The target is a bacterial protein containing a helix-turn-helix domain. Its binding site is mostly helical, with a few loop residues at the margins, and the binder is a nanobody of 125 residues.

Target sequence: MATKHLNQIDLAARWNISHRTLERWRWTGEGPRFVKLGGRVVYRLEDVEEYEREQIRASTADIPTKPAA

Starting nanobody: EVQLLESGGGEVQPGGSLRLSCAASGFSVSTATMSWYRQAPGKQREWVSTILGFGTLVYAESVKGRFTISRDNAKNTLYLQMSSLRAEDTAVYYCAKLDPFLIFRFTRPSAYDYWGQGTLVTVKP

Predicted structure:
Amino acid sequence: MATKHLNQIDLAARWNISHRTLERWRWTGEGPRFVKLGGRVVYRLEDVEEYEREQIRASTADIPTKPAA
Amino acid sequence: EVQLLESGGGEVQPGGSLRLSCAASGFSVSTATMSWYRQAPGKQREWVSTILGFGTLVYAESVKGRFTISRDNAKNTLYLQMSSLRAEDTAVYYCAKLDPFLIFRFTRPSAYDYWGQGTLVTVKP
Repeated sequence: MATKHLNQIDLAARWNISHRTLERWRWTGEGPRFVKLGGRVVYRLEDVEEYEREQIRASTADIPTKPAA
Repeated sequence: EVQLLESGGGEVQPGGSLRLSCAASGFSVSTATMSWYRQAPGKQREWVSTILGFGTLVYAESVKGRFTISRDNAKNTLYLQMSSLRAEDTAVYYCAKLDPFLIFRFTRPSAYDYWGQGTLVTVKP
């Protein structure tokens, strides 16, 4: 089987976000690594999954704790 | 219009089990990131568990191994199976739907655009 890749429509559907959000994230340097192939943006599935794991780890490590007064 | 309705709460002995349900309407649970939160008297709302839209399950350390989050796409319903319940699990439990723009901020209550009314779970001393 060929290496799995996602275009920006595929990734937007996976995360249930608009592709405009992904465009903004690429501009700001957020989001998973990507490759440009002749003006098209392609994401390797393994890079998407790595980004997901890191974001989940960061979110669970930074859970706010607010003691009752 | 998005609506969330929790049910399944009640009184239970320590070590007991309950299953909470959150019936959703106005969106599909199959692609949404959804969470359970709980709030005990005098405390802040506490993150319990999340099912990410792409299927990954995440749990707070205090409930890991005892609680299981799941969804039934045909019934458009989110579940929390609770077992080995303890007195400190007594709280009002809320289901919540994450703002899609904030997909990795699921442990922040402010990232949720819709909340249910809550269902009370009481674990007897």

Every structure and binding outcome here comes from computation, and nothing has been measured. Residues are numbered sequentially along each chain, without an antibody numbering scheme.

The site joins two stretches of the target, Arg14 to Trp25 and Tyr51 to Ile63. The nanobody's CDR2 loop gathers around target Ile56, its CDR3 loop spans both stretches, and its framework residue Trp47 rests against target Thr60 and Ile63. Each step modifies the best design so far and is compared with it.

Step 1 is Leu52Phe, in CDR2, where the leucine lies against target Ile56. With this substitution, the binder is expected to bind more tightly. The phenylalanine meets the same isoleucine, and its broader ring probably covers that nonpolar side chain more fully. Phe52 is carried forward.

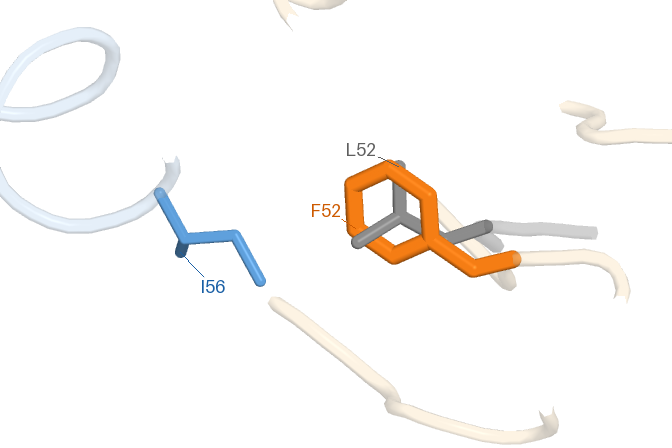
Leu52Phe beside target Ile56, with the old side chain in gray, the new one in orange and the target's residues in blue. Only one of the repeated predictions is pictured each time, with dashes for its possible hydrogen bonds; the text goes by what most predictions agree on, which may be fewer bonds.

Step 2 is Phe52Leu + Pro100Glu. Phe52 contacts target Ile56, while Pro100, in CDR3, only grazes target Asn16 and Ile17. With this pair, the binder is predicted to grip the target worse. Leu52 still reaches Ile56, and Glu100 remains as marginal as the proline. Undoing step 1 could account for the loss, so the effect of the glutamate is unclear.

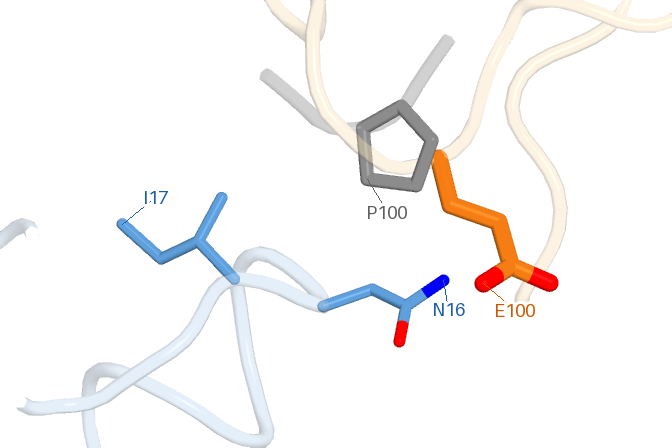
Pro100Glu with target Asn16 and Ile17.

Step 3, Phe106Glu, replaces a CDR3 ring that lies across target Ile56, Ser59 and Thr60. By prediction, the variant should bind far less tightly than the best design so far. It cannot be placed reliably on the target, so its contacts are unknown. A likely reason is that glutamate gives up the ring's packing and brings a charge that is costly to bury.

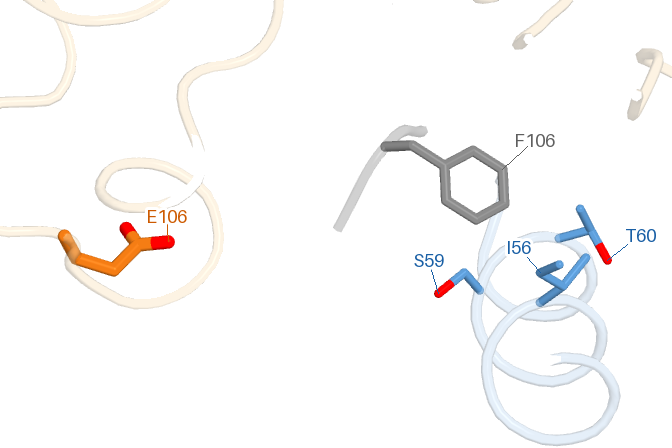
Phe106Glu, laid onto the earlier design's pose, with target Ile56, Ser59 and Thr60.

Step 4 is Ile103Pro, at a CDR3 position that leans on target Trp15. The binder is expected to bind much less tightly, and no dependable bound arrangement emerges. Proline restricts the backbone and lacks an amide hydrogen, so it may distort the loop as well as shorten its reach toward the tryptophan.

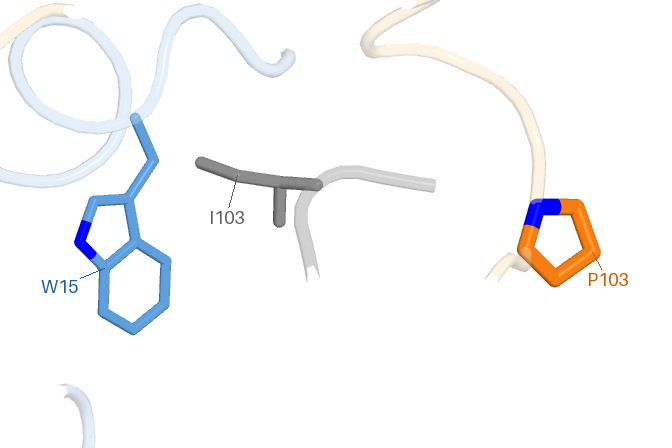
Ile103Pro, superimposed on the earlier design's pose, with target Trp15.

Step 5 is Phe104Asn. This CDR3 phenylalanine sits among target Trp15, Tyr51, Glu52 and Gln55, and its backbone forms a hydrogen bond to target Ser59. With asparagine, the modelled grip is far worse, and the binder's position becomes uncertain. A small polar amide probably cannot fill the space where the two stretches of the site meet.

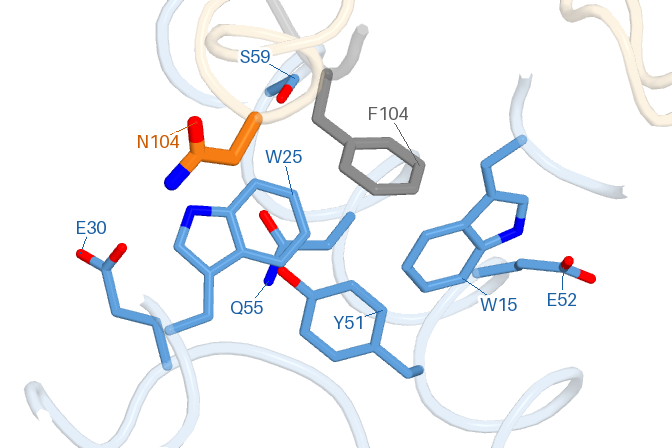
Phe104Asn among target residues including Trp15, Tyr51, Glu52, Gln55 and Ser59.

Step 6 is Gly53Ser + Phe104Trp. Gly53, in CDR2, just brushes target Arg14, and Phe104 occupies the pocket lined by target Trp15, Tyr51, Glu52 and Gln55. This variant is predicted to bind more tightly than the best design so far.

Ser53 forms a hydrogen bond to the backbone of Arg14, while Trp104 keeps the phenylalanine's neighbors and its backbone bond to target Ser59. In CDR1, the backbone of binder Thr31 also gains a hydrogen bond to target Asn16. The larger ring may fill the pocket better and the new bonds may steady its edge, but neither substitution can be credited alone. Both are carried forward alongside Phe52.

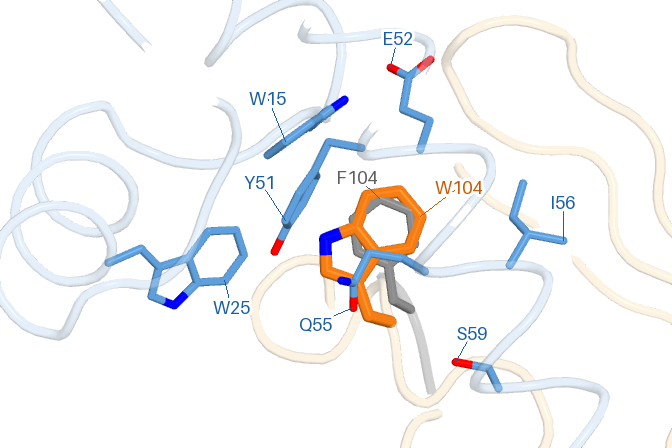
Phe104Trp among target residues including Trp15, Tyr51, Glu52, Gln55 and Ser59.

Step 7, Arg108Lys, changes the CDR3 residue that forms a salt bridge with target Asp62. With lysine, the binder is expected to bind about as tightly. The salt bridge persists, which suggests that either positive side chain can serve here. The bond from binder Thr31 to target Asn16 disappears at no evident cost. The design retains Arg108.

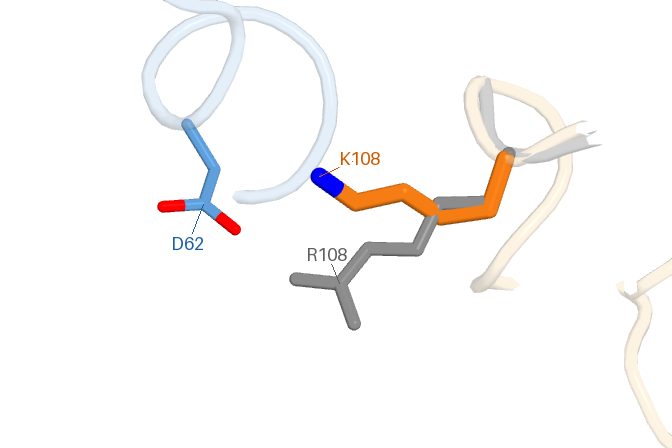
Arg108Lys with target Asp62.

Step 8 is Val58Leu + Arg108Ser. Val58, in CDR2, touches target Ile56, and Arg108 pairs with target Asp62. With these substitutions, the computed grip is worse. Leu58 stays against Ile56, but Ser108 finds no lasting partner, and binder Phe101 loses contact with target Thr21. The missing salt bridge is a plausible cause, although the bulkier leucine may contribute.

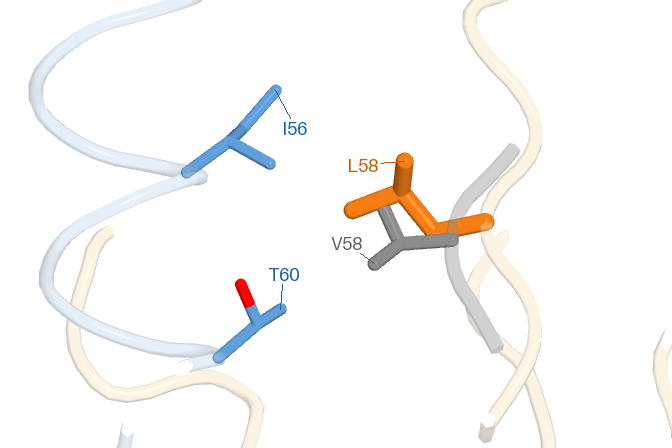
Val58Leu with target Ile56 and Thr60.

Step 9, Phe106Thr, returns to the ring covering target Ile56, Ser59 and Thr60. The variant should, by computation, bind far less tightly than the best design so far. The modelling gives no trustworthy complex. Threonine is uncharged, so this result and step 3 together suggest that losing the large nonpolar surface is damaging in itself.

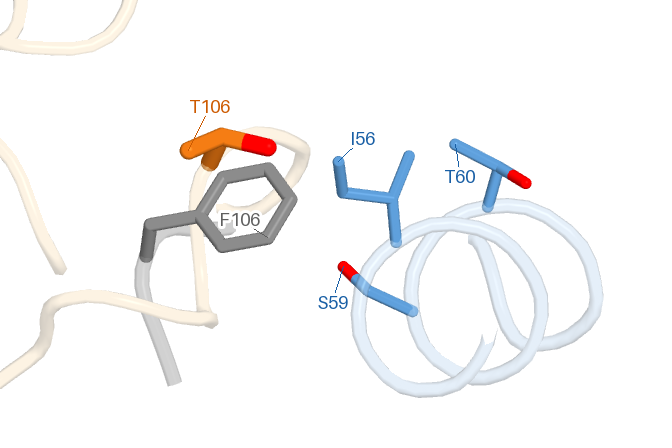
Phe106Thr with target Ile56, Ser59 and Thr60.

Step 10 is Trp104His, where the tryptophan nestles against target Trp15, Tyr51, Glu52 and Gln55. With histidine, the binder is expected to bind far less tightly, and it has no well-defined placement. Aromatic character alone seems insufficient. Histidine, like asparagine, is smaller and more polar than the phenylalanine and tryptophan that this pocket accepts.

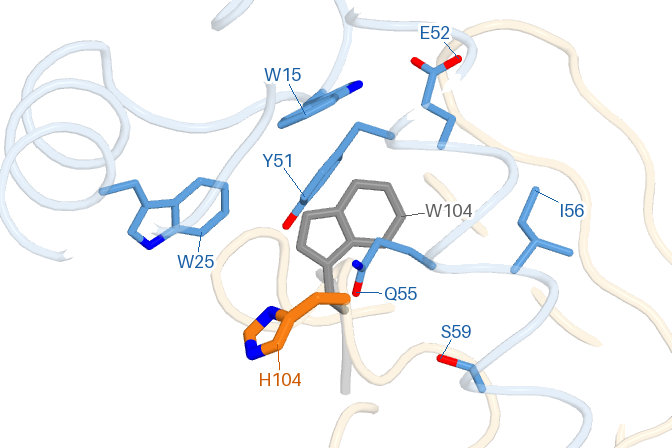
Trp104His among target residues including Trp15, Tyr51, Glu52 and Gln55.

Step 11 is Phe106Tyr + Thr107Asn. Phe106 covers target Ile56, Ser59 and Thr60, while its CDR3 neighbor Thr107 bonds to the backbone of Ser59 and touches target Thr60 and Ile63. This binder is predicted to grip the target far worse.

Tyr106 lies against Ile56 and Ser59 and adds hydrogen bonds to Thr60 and the Ile56 backbone. Asn107 contacts Ser59 and keeps the bond to its backbone, but no longer rests on Thr60 or Ile63. Polar groups must shed water to bond at an interface, so the added bonds may not repay the lost packing. The share due to each substitution is unknown.

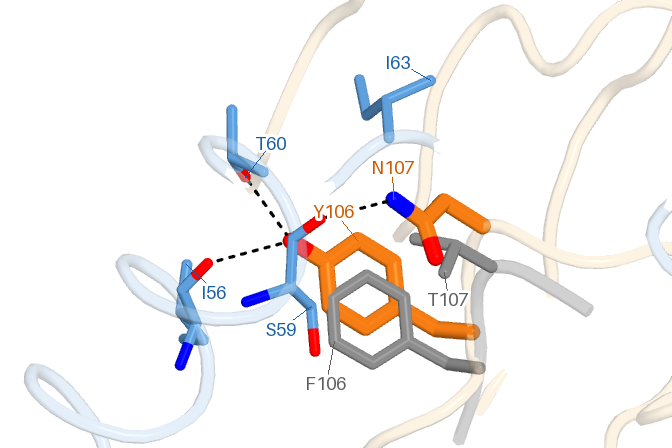
Phe106Tyr + Thr107Asn with target Ile56, Ser59, Thr60 and Ile63.

Step 12 is Phe54Tyr + Phe106Leu. Phe54, in CDR2, contacts target Arg14, Trp15 and Glu52, and Phe106 spans target Ile56, Ser59 and Thr60. The variant is predicted to bind less tightly than the best design so far. Tyr54 keeps the same neighbors, whereas Leu106 reaches only Ser59, and binder Phe101 parts from target Thr21. Reduced coverage at 106 is the likelier explanation, though a cost from the tyrosine cannot be excluded.

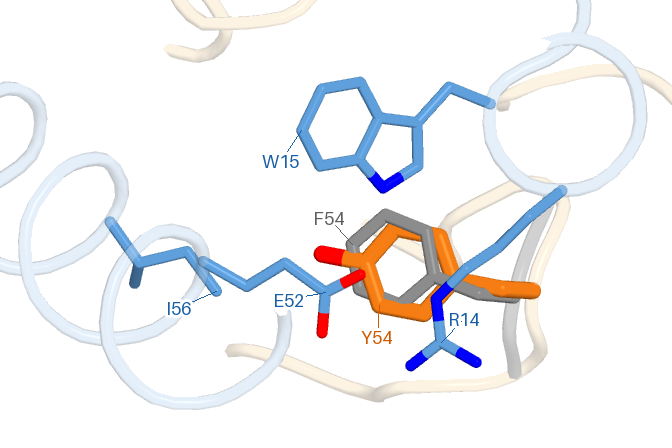
Phe54Tyr with target Arg14, Trp15, Glu52 and Ile56.

Step 13 is Phe101Leu, at a CDR3 position that rests on target Thr21. With leucine, the binder is expected to bind more tightly. Leu101 touches the same threonine, so the contacts alone do not explain the gain; perhaps a smaller, more flexible side chain settles more easily against this helix. Leu101 is carried forward with Phe52, Ser53 and Trp104.

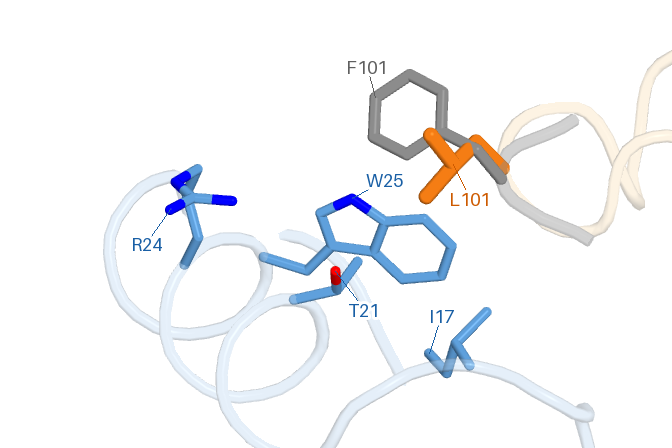
Phe101Leu with target Ile17, Thr21, Arg24 and Trp25.

Step 14 is Phe52Asn + Pro100Arg. Phe52 covers target Ile56, and Pro100 now sits against target Asn16. With this pair, the modelled grip is far worse, and no reliable complex is available to inspect. Asparagine probably covers the isoleucine poorly, while arginine replaces a compact, rigid residue with a long, charged one. Either change, or both, could be responsible.

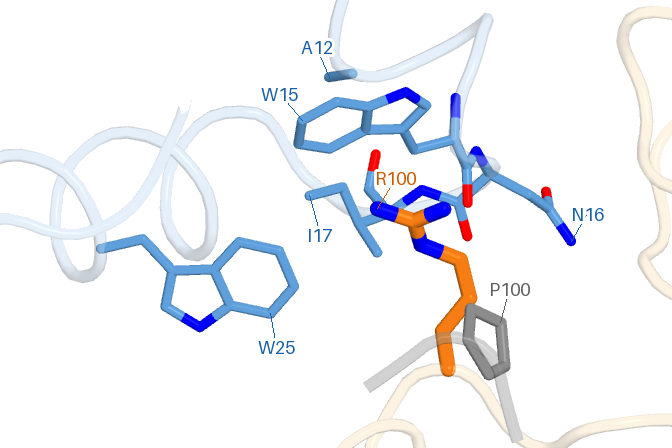
Pro100Arg, laid onto the earlier design's pose, with target residues including Trp15, Asn16 and Ile17.

Step 15 is Phe52Leu + Thr107Gly. Phe52 lies on target Ile56, and Thr107 on target Thr60 and Ile63. By prediction, this variant should bind less tightly than the best design so far. Leu52 still meets Ile56, but Gly107 makes no persistent contact, and binder Pro100 comes away from target Asn16. Step 1 already favors phenylalanine at 52, and removing the threonine side chain may add to the loss.

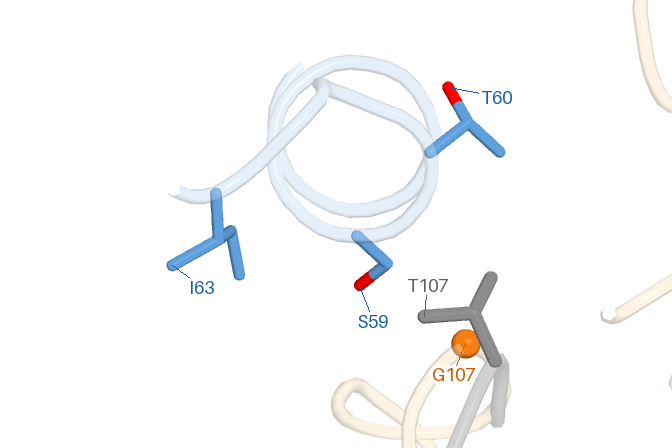
Thr107Gly with target Ser59, Thr60 and Ile63.

Step 16, Arg105Asn, alters a CDR3 residue with no stable partner on the target. With asparagine, the binder is expected to bind about as tightly. The new side chain likewise stays clear of the target, which probably explains why a position between two sensitive aromatic residues tolerates the change. The design retains Arg105.

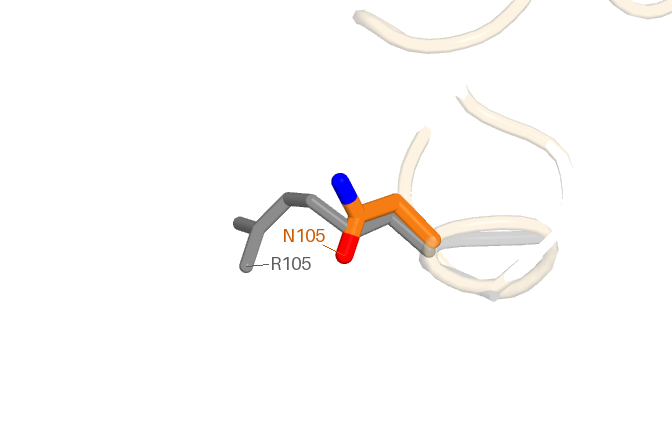
Arg105Asn, with no target residue near enough to be drawn.

Step 17 is Pro100Tyr + Arg108Lys. Pro100 touches target Asn16, and Arg108 forms the salt bridge to target Asp62. This binder is computed to grip the target far worse. Tyr100 lies against target Ile17 instead, Lys108 has no consistent contact, and binder Leu101 loses target Thr21. Since lysine alone is tolerated in step 7, suspicion falls on the tyrosine or the combination: a bulky ring in place of proline may shift the whole loop.

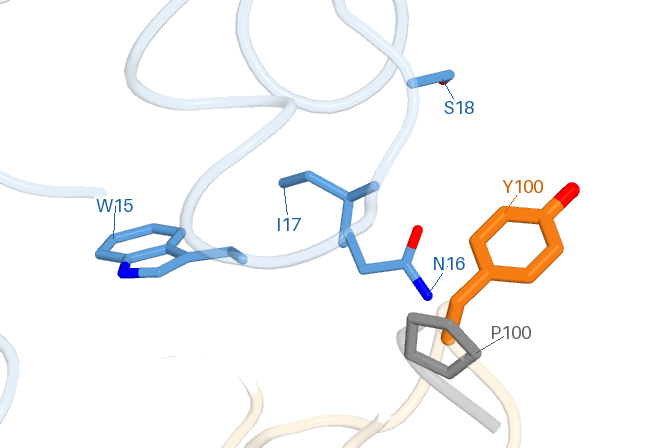
Pro100Tyr with target Trp15, Asn16, Ile17 and Ser18.

Step 18 is Ile103Phe, replacing the isoleucine beside target Trp15. The variant is predicted to bind less tightly than the best design so far. Phe103 touches both Trp15 and target Ile17, and binder Trp104 gains contact with target Trp25. However, binder Pro100 and Leu101 lose their respective contacts with target Asn16 and Thr21. The larger side chain seems to make room for itself by displacing the preceding part of the loop.

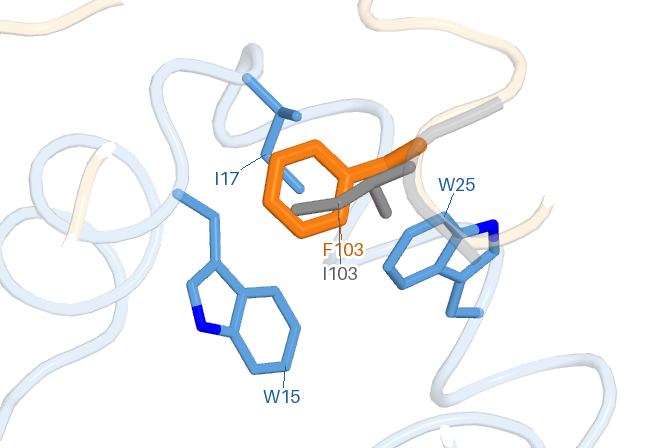
Ile103Phe with target Trp15, Ile17 and Trp25.

The best design overall is the one from step 13, carrying Leu52Phe + Gly53Ser + Phe101Leu + Phe104Trp. It is predicted to bind far more tightly than the starting nanobody, and its interface is modelled with confidence.

Final sequence: EVQLLESGGGEVQPGGSLRLSCAASGFSVSTATMSWYRQAPGKQREWVSTIFSFGTLVYAESVKGRFTISRDNAKNTLYLQMSSLRAEDTAVYYCAKLDPLLIWRFTRPSAYDYWGQGTLVTVKP

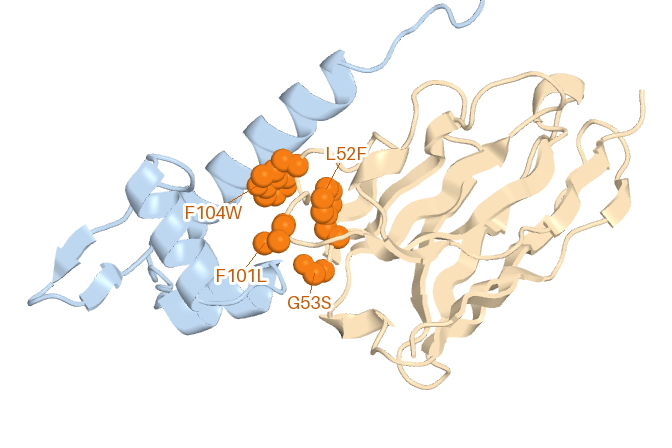
The whole final complex, with the target in pale blue, the binder in pale orange and the side chains that differ from the start as orange spheres.

The predictions favor a binder built around two large aromatic side chains in CDR3. Position 104 fills the pocket of target Trp15, Tyr51, Glu52 and Gln55, accepting phenylalanine and faring best as tryptophan in the company of binder Ser53. Position 106 favors phenylalanine across target Ile56, Ser59 and Thr60. In CDR2, phenylalanine is preferred to leucine at 52, where it joins Val58 against target Ile56, while Phe54 covers target Arg14, Trp15 and Glu52.

Around this core, the favored binder has side chains of moderate size: Pro100 at target Asn16, Leu101 at target Thr21, Ile103 at target Trp15, and Thr107, which shares target Thr60 and Ile63 with framework Trp47. A positive residue at 108 complements target Asp62, while 105 accepts either arginine or asparagine.

The predictions argue against small or polar replacements at 104 and 106, and against proline or phenylalanine at 103. Replacing Pro100 or Thr107, or removing the charge at 108, also looks unfavorable, though that evidence comes only from paired substitutions. On this target, the modelled designs do best when they keep their nonpolar packing, and extra hydrogen bonds do not appear to make up for losing it.